Target, shikimate kinase from Halolactibacillus: MTPIYLVGFMGSGKTTVGKALAELKQQPLIDLDQLIEQQEKKPITAIFKDDGEAYFRQVEHDALIQTFEYEGIVSTGGGVIERADNRAWLTDKQVVFLETPWSMIVERLKHDKTRPLWQQGLAEKEHLFNRRQPFYEEVSRCVIDTRISTPTELAKRIMTQLGR

Starting nanobody, numbered sequentially along the chain: QVQLQESGGGLVQAGGSLRLSCAASGNLTSNNLMGWYRQAPGKERELVAGISSRGSTNYADSVKGRFTISRDNAKNTVYLQMNSLKPEDTAVYYCAVEDYPSPFSDYYENYWGQGTQVTVSS

The two are predicted to dock like this:
């Protein structure tokens, strides 16, 4: 079976839904950002600072393509759709867009203790959110509305919609 | 790596004023958020105020109109002017910096100061 790819903005629940889906399918969850950090042997923030964003986007692309060798669930970074060849590559894959409205993203992340200053600069973050929504739609085979369901319910819906 | 040095805490009578400073050193990008948290004994750490590199501010309701956050981007320094201090403002105040490697990054690093004690006597 080919991997299922989860895409969506930060705070959309990619990891949480990914864990639930991996549990239901009894398959591994691959966190793409974690894979990149393991292969580069440093945090992504250091990759940006040391080597630049273009270099990071290239290693992200290479890691993304590598995941196709596995069975399982791939949780992607929110920016995976920024590079056009990533979008082209994803278009014929089993991609699920976890669609969460901006207001819900804000509510979830203002309570996130790992992001203590996130609610500063909301205008810029909303601009990023709006710019990325069509890209997530472009690459996705199905769109899952996350507003009213638990991670387990969302995972079951994903399995039904993909016929898996 | 980024290091934060707070200063300006101390003991003050209710109604008084203090000005906190926090200087950031090290490899800080121009894409950062700075702010102040506080923690009173037995309580959770809470946001007091934050400021973006472009000057946009946010305040906890409990300090609006009394506290003013500002920053000097050339010095990578954030300030908290605390006026009309109340005994309930007594806490350890922590400087926080959230640093982004690019303007539209999903990735960030958080840095915290060691804290400076503010004590407001009644």
């Amino acid at each position: 079976m080919t991997p299922i790819y989860l895409v969506g903005f930060m705070g959309s629940g990619k990891t949480t839904v990914g864990k639930a889906l991996a549990e239901l399918k009894q398959q591994p969850l691959i966190d793409l950002d974690q894979l990149i950090e393991q292969q580069e042997k440093k945090p992504i923030t250091a990759i940006f600072k040391d080597d630049g964003e273009a270099y990071f986007r290239q290693v992200e692309h290479d890691a993304l393509i590598q995941t196709f060798e596995y069975e399982g669930i791939v949780s992607t970074g929110g920016g995976v759709i920024e590079r056009a060849d990533n979008r082209a590559w994803l278009t014929d894959k089993q991609v699920v867009f976890l669609e969460t409205p901006w207001s819900m993203i804000v509510e979830r992340l203002k309570h996130d203790k790992t992001r203590p200053l996130w609610q500063q600069g909301l205008a810029e973050k909303e601009h990023l959110f709006n710019r990325r929504q069509p890209f997530y739609e472009e690459v996705s085979r199905c769109v899952i509305d996350t507003r009213i369901s638990t991670p387990t319910e969302l995972a079951k819906r994903i399995m039904t919609q993909l016929g898996r | 790596q980024v290091q934060l040095q707070e200063s300006g805490g101390g003991l003050v009578q209710a109604g008084g004023s203090l000005r906190l400073s926090c200087a950031a050193s090290g490899n800080l990008t121009s894409n950062n958020l700075m702010g102040w948290y506080r923690q009173a004994p037995g309580k959770e750490r809470e946001l007091v105020a934050g400021i973006s590199s472009r000057g946009s501010t946010n305040y906890a309701d409990s300090v609006k109109g009394r506290f003013t956050i500002s920053r000097d981007n050339a010095k990578n320094t954030v300030y908290l002017q605390m006026n009309s201090l109340k005994p309930e403002d007594t806490a350890v105040y922590y400087c926080a910096v959230e640093d982004y490697p690019s303007p539209f990054s999903d990735y960030y690093e958080n840095y915290w100061g060691q804290g400076t004690q503010v004590t407001v006597s009644s």

All structures and outcomes here are computed predictions, and none comes from an experiment.

Binding-wise, the G50E and S105L variant is predicted to be strongly impaired. In the binder's CDR2, E50 presses against target Q120, which glycine only grazes, while in CDR3, L105 gains contact with target K125. Binder D106 meanwhile loses its hold on target G78 and G79, suggesting that the added bulk shifts the fit. The starting design remains the baseline.

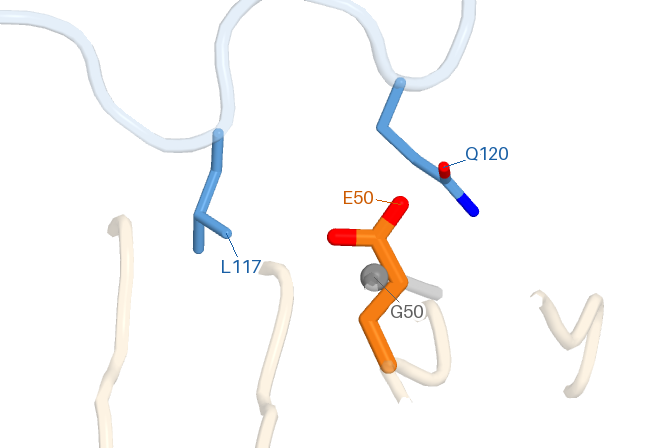
G50E beside target L117 and Q120, with the old residue in gray, the new in orange and the target's residues in blue. The close-ups each come from a single predicted structure, whose polar contacts are dashed; only those that persist from model to model count as bonds in the text.

The short version for P101F with S102G: likely better binding. In CDR3, proline touches only target F48, whereas the phenylalanine spans T45, F48 and K49. G102 gives up most of serine's contact with F48, and binder D99 loses its salt bridge to target K49. Broader coverage of this helix may outweigh those losses, though the swaps are not separated. Both enter the baseline.

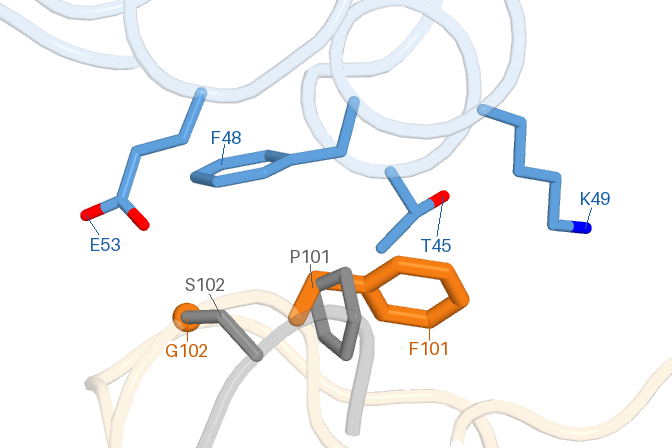
P101F and S102G with target T45, F48, K49 and E53.

Our calculations indicate that Y108N with E109W strongly disfavors complex formation. Binder Y108 lies against target T114 and R115 and hydrogen-bonds to T114, while asparagine offers just a bond to R115. Binder E109 bonds to target T45 and pairs with K49, but tryptophan merely brushes T45. Either loss could explain the drop, and neither swap is kept.

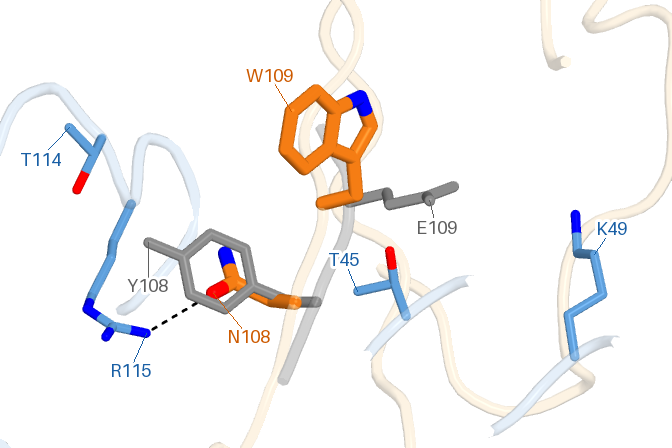
Y108N and E109W with target T45, K49, T114 and R115.

With G102A and F104M, binding is expected to decrease relative to the baseline. Binder A102 adds contact with target F48, while M104 keeps phenylalanine's contact with target K125 but loses E124. The loop may need glycine's flexibility at 102, although this pair cannot establish that. Both swaps are dropped.

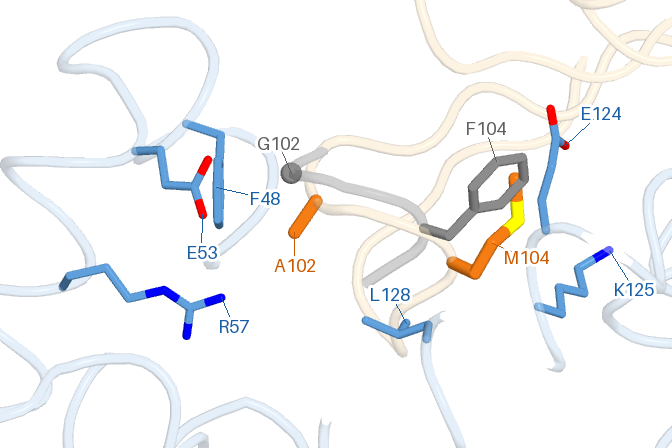
G102A and F104M amid target F48, E53, E124, K125 and L128.

Binding-wise, the L33D variant is predicted to be improved. This CDR1 residue of the binder still rests on target L117 and Q120, and now forms a salt bridge with K125. Binder E98 also gains one with target R115. Matching the nearby positive charge appears to be worth more than leucine's hydrophobic surface, and the swap joins the baseline.

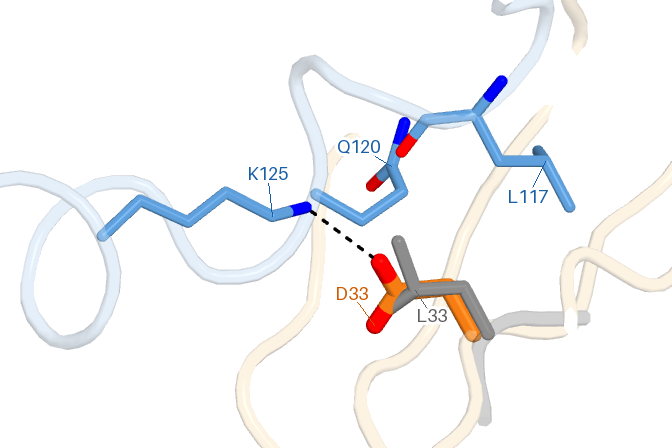
L33D with target L117, Q120 and K125.

The short version for G50P with N110R: likely much worse binding. Binder P50 leans on target Q120, and R110 extends asparagine's backbone hydrogen bonding from target T114 to K113. Elsewhere, binder A96 leaves target L117, and binder Y100 and Y108 lose hydrogen bonds. The local gains may come at the expense of the wider fit, and the baseline stands.

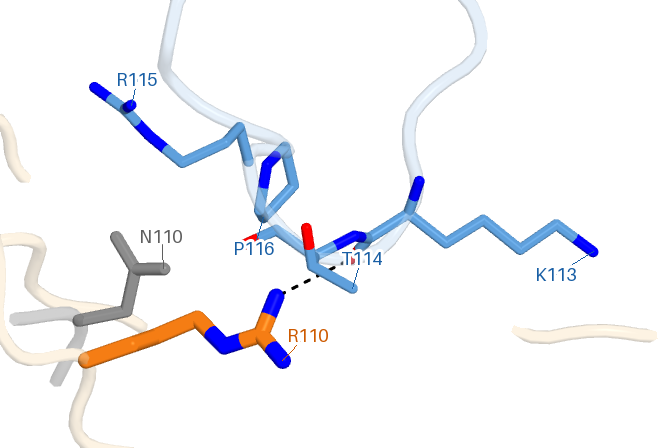
N110R along target K113, T114, R115 and P116.

Our calculations indicate that D106R disfavors complex formation. The CDR3 aspartate pairs with target R132, whereas arginine pairs with target D33 and touches M10. Binder E98 also loses its bond to the backbone of target L117. A short acid seems to suit this site better than a long base, even one that finds a partner, so D106 stays.

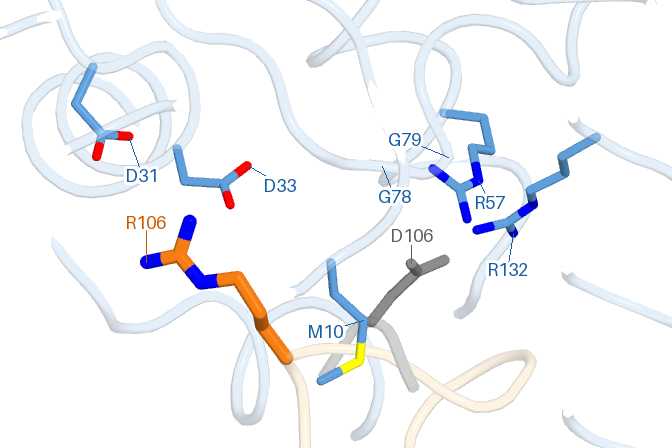
D106R among target M10, D33, G78 and R132.

Once G50L and D106G are introduced, binding is expected to fall far below the baseline. Binder L50 reaches target L117 and Q120, but G106 cannot form the salt bridge to target R132, and binder A96 and E98 lose contacts around target L117. Both crowding and the missing charge are plausible causes. Neither swap is retained.

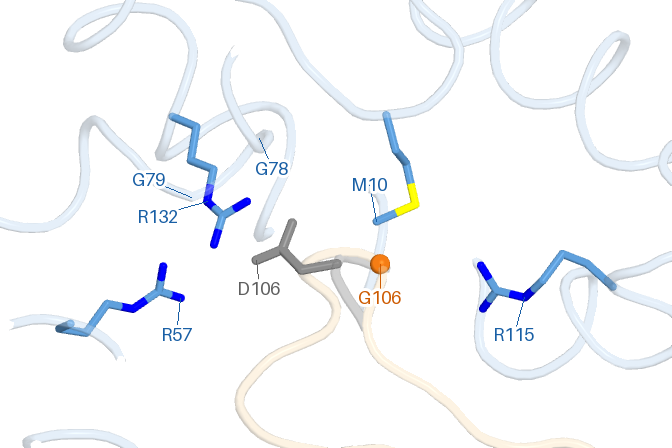
D106G near target M10, G78, R115 and R132.

Binding-wise, the E98Q and F101P variant is predicted to be essentially unchanged. Binder Q98 keeps its packing and its bond to the backbone of target L117, but loses the salt bridge to R115. P101 loses target F48. New salt bridges, from binder R54 to target E124 and binder D99 to target K49, may compensate. The baseline keeps E98 and F101.

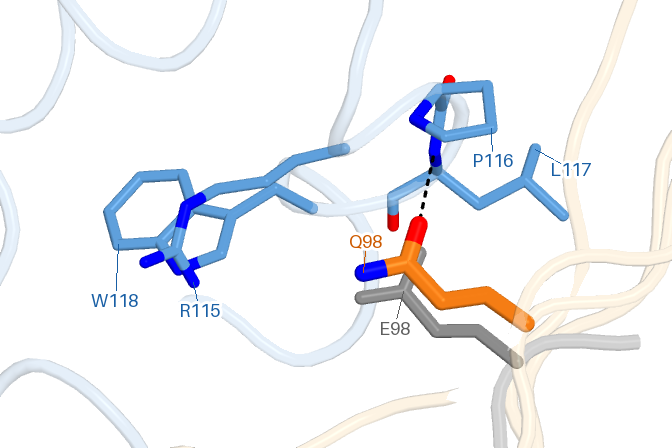
E98Q beside target R115, P116, L117 and W118.

The short version for I51V: likely no change in binding. Either side chain at this CDR2 position makes only glancing contact with target Q120, so trimming it probably matters little. I51 stays.

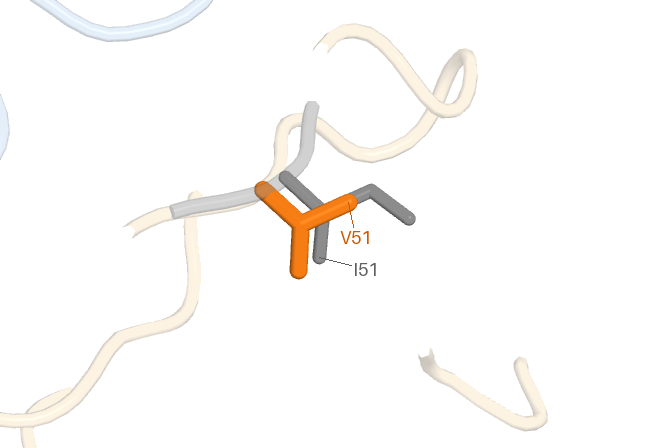
I51V, with no target residue close enough to be drawn.

Our calculations indicate that F104G with N110T favors complex formation. The direct contacts do not explain it: binder position 104 only skims target L128 before and after, and T110, like asparagine, bonds to the backbone of target T114 and rests on P116. The loop may settle differently, since binder S105 gains a hydrogen bond to target W118 and binder Y108 regains packing against T114. Binder R54 also pairs with target E124, while binder E98 loses its salt bridge. Both swaps are carried forward.

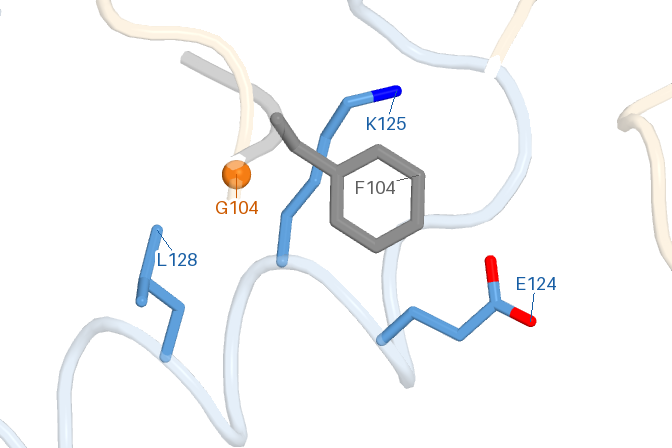
F104G near target E124, K125 and L128.

With N58H and G102E, binding is expected to decrease relative to the baseline. Binder position 58 remains at the fringe of target Q120. E102 gains a salt bridge to target R132 but sits near the acidic E53 and E82, and binder S105 loses its bonds to target R115 and W118. Repulsion or lost loop flexibility may be responsible. The pair is discarded.

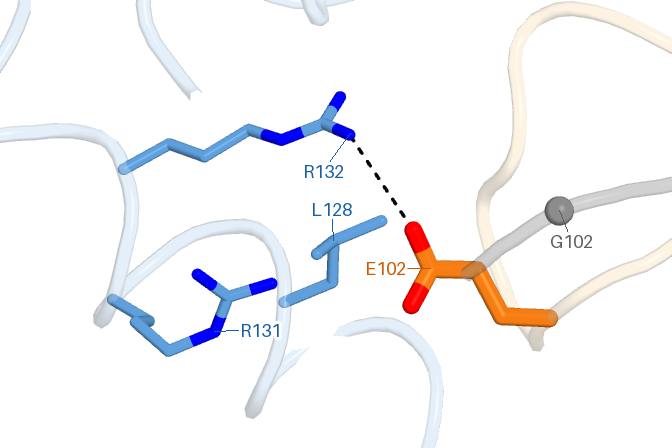
G102E with target L128, R131 and R132, the old binder laid onto the new pose.

Binding-wise, the variant with binder swaps D33L and F101L is predicted to be severely impaired. L33 retains contact with target L117 and Q120 but forfeits the K125 salt bridge, undoing an earlier gain. L101 touches the same target residues as phenylalanine, so its share is unclear from this pair. The baseline is unchanged.

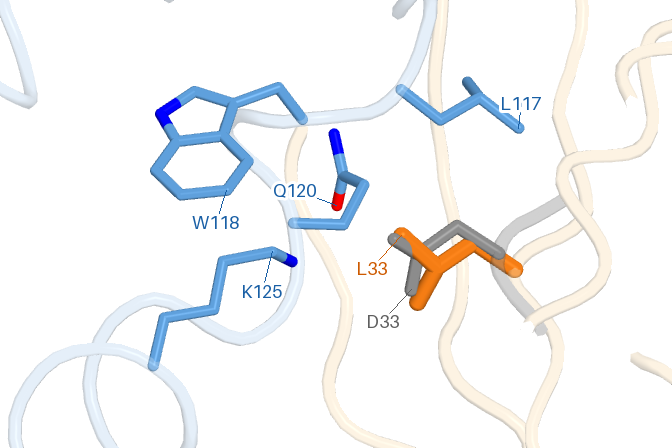
D33L with target L117, W118, Q120 and K125.

The short version for D106K with Y108R: likely much worse binding. Binder K106 trades target R132 for target D33. R108 keeps a hydrogen bond to target T114 but puts positive charge next to R115, and the binder's own D33 loses its salt bridge to target K125. Added positive charge seems poorly suited to these sites near target arginines, and neither swap is kept.

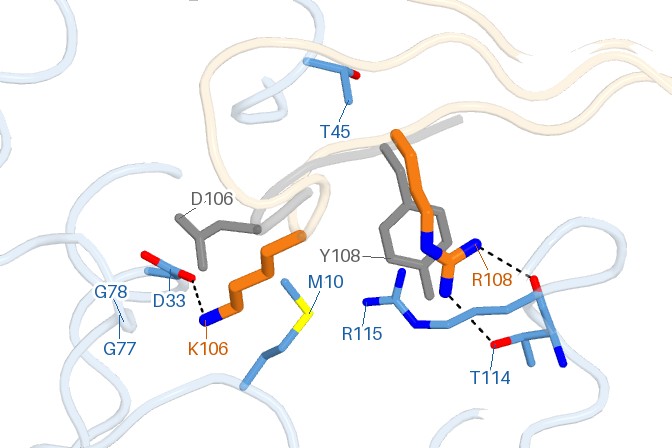
D106K and Y108R with target M10, D33, T114 and R115.

Our calculations indicate that F101L alone disfavors complex formation. Leucine still touches target T45, F48 and K49, but binder S105 loses its bond to target W118 and binder Y108 its packing against target T114. The ring may fill this surface or position the loop better. It is not clearly essential, since proline is tolerated alongside E98Q on an earlier baseline. F101 stays.

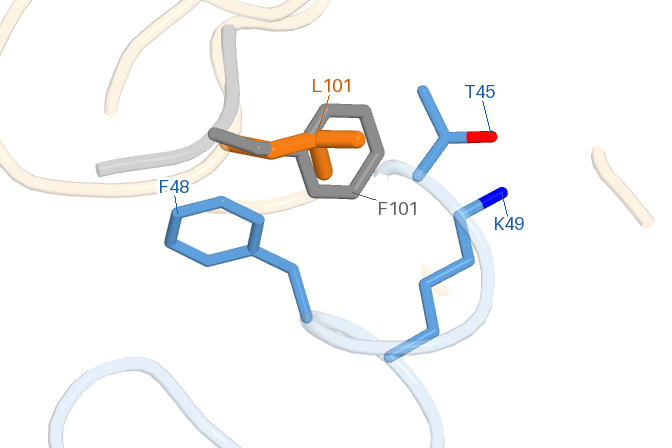
F101L against target T45, F48 and K49.

Once R54G is combined with F101L, binding is expected to decrease relative to the baseline. In CDR2, glycine removes the salt bridge to target E124, while L101 here reaches only target T45 and F48. The outcome resembles that of F101L alone, so the binder's R54 bridge has no evident large effect. Both swaps are dropped.

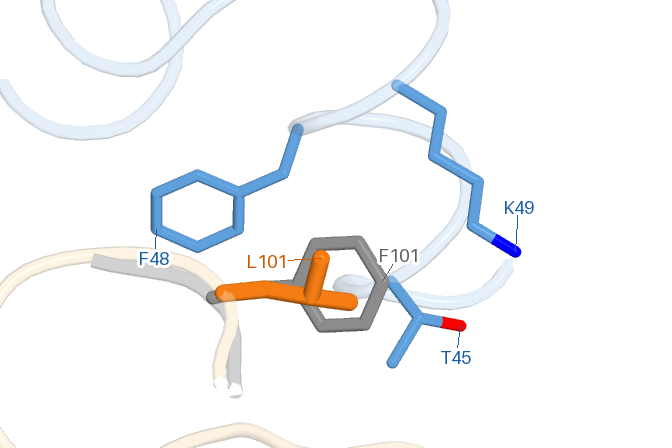
F101L in the variant with R54G, beside target T45, F48 and K49.

Binding-wise, the S52F and F101N variant is predicted to be strongly impaired. In CDR2, F52 presses on target Q120 and G121, which serine hardly reaches, while binder D33 loses Q120 and binder A96 loses target L117. N101 keeps phenylalanine's neighbors but offers them a smaller, polar surface. Crowding and poorer hydrophobic packing may both contribute, and the baseline holds.

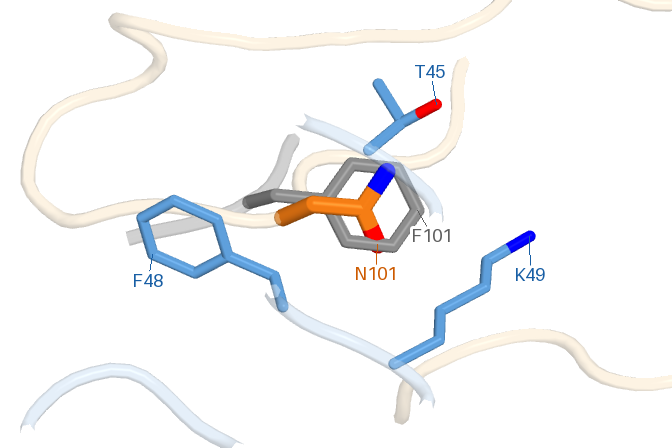
F101N with target T45, F48 and K49.

The short version for Y100F with T110N: likely worse binding. Without its hydroxyl, binder residue 100 largely leaves target K125. N110 makes the same contacts as threonine, yet binder S105 loses its bond to target W118 and binder Y108 its packing against target T114. A subtle loop shift is possible, but neither swap is isolated and neither is kept.

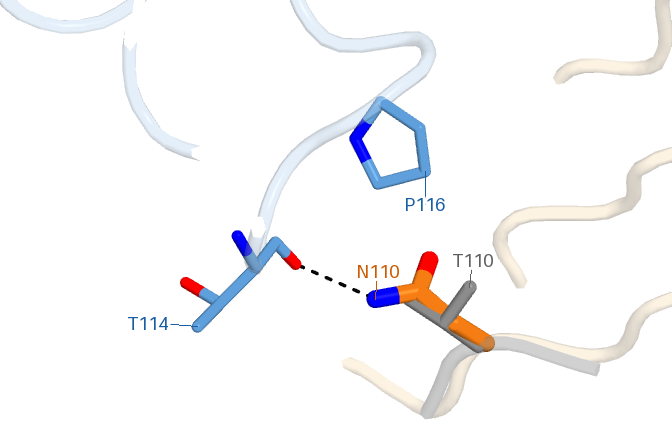
T110N beside target T114 and P116.

The best design carries L33D, P101F, S102G, F104G and N110T, and is predicted to bind far better than the start, with a confidently modelled interface: QVQLQESGGGLVQAGGSLRLSCAASGNLTSNNDMGWYRQAPGKERELVAGISSRGSTNYADSVKGRFTISRDNAKNTVYLQMNSLKPEDTAVYYCAVEDYFGPGSDYYETYWGQGTQVTVSS

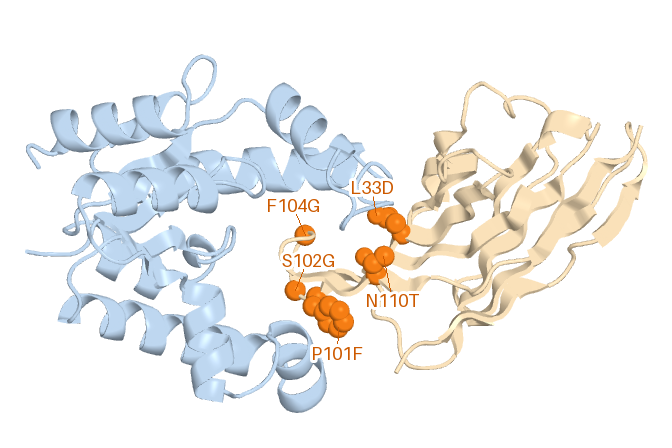
The final complex, with the target in pale blue, the binder in pale orange and side chains that differ from the start as orange spheres.

The predictions favor an interface carried mainly by CDR3, with acids facing the target's bases. Binder D33 pairs with target K125, binder D106 with target R132, and binder E109 with target K49. Aromatic residues supply much of the packing: binder F101 covers target T45, F48 and K49, binder Y108 meets target T114 and R115, and binder Y100 touches K125. Single swaps support the choices at binder 33, 101 and 106. Binder Y107, against target D33, I44, F48 and F56, and framework Y37 and W112, against target P116, look important from their contacts but are untested.

More tentatively, because the evidence comes from paired swaps, the predictions favor glycine at binder 50, 102 and 104 and threonine at 110. They argue against bulk at 50 or 52 near target Q120, positive charge at 106 or 108, and an acid at 102. Added contact at a swapped position often comes with worse predicted binding when the binder loses part of its hold on the target loop from T114 to W118, so that hold is worth preserving.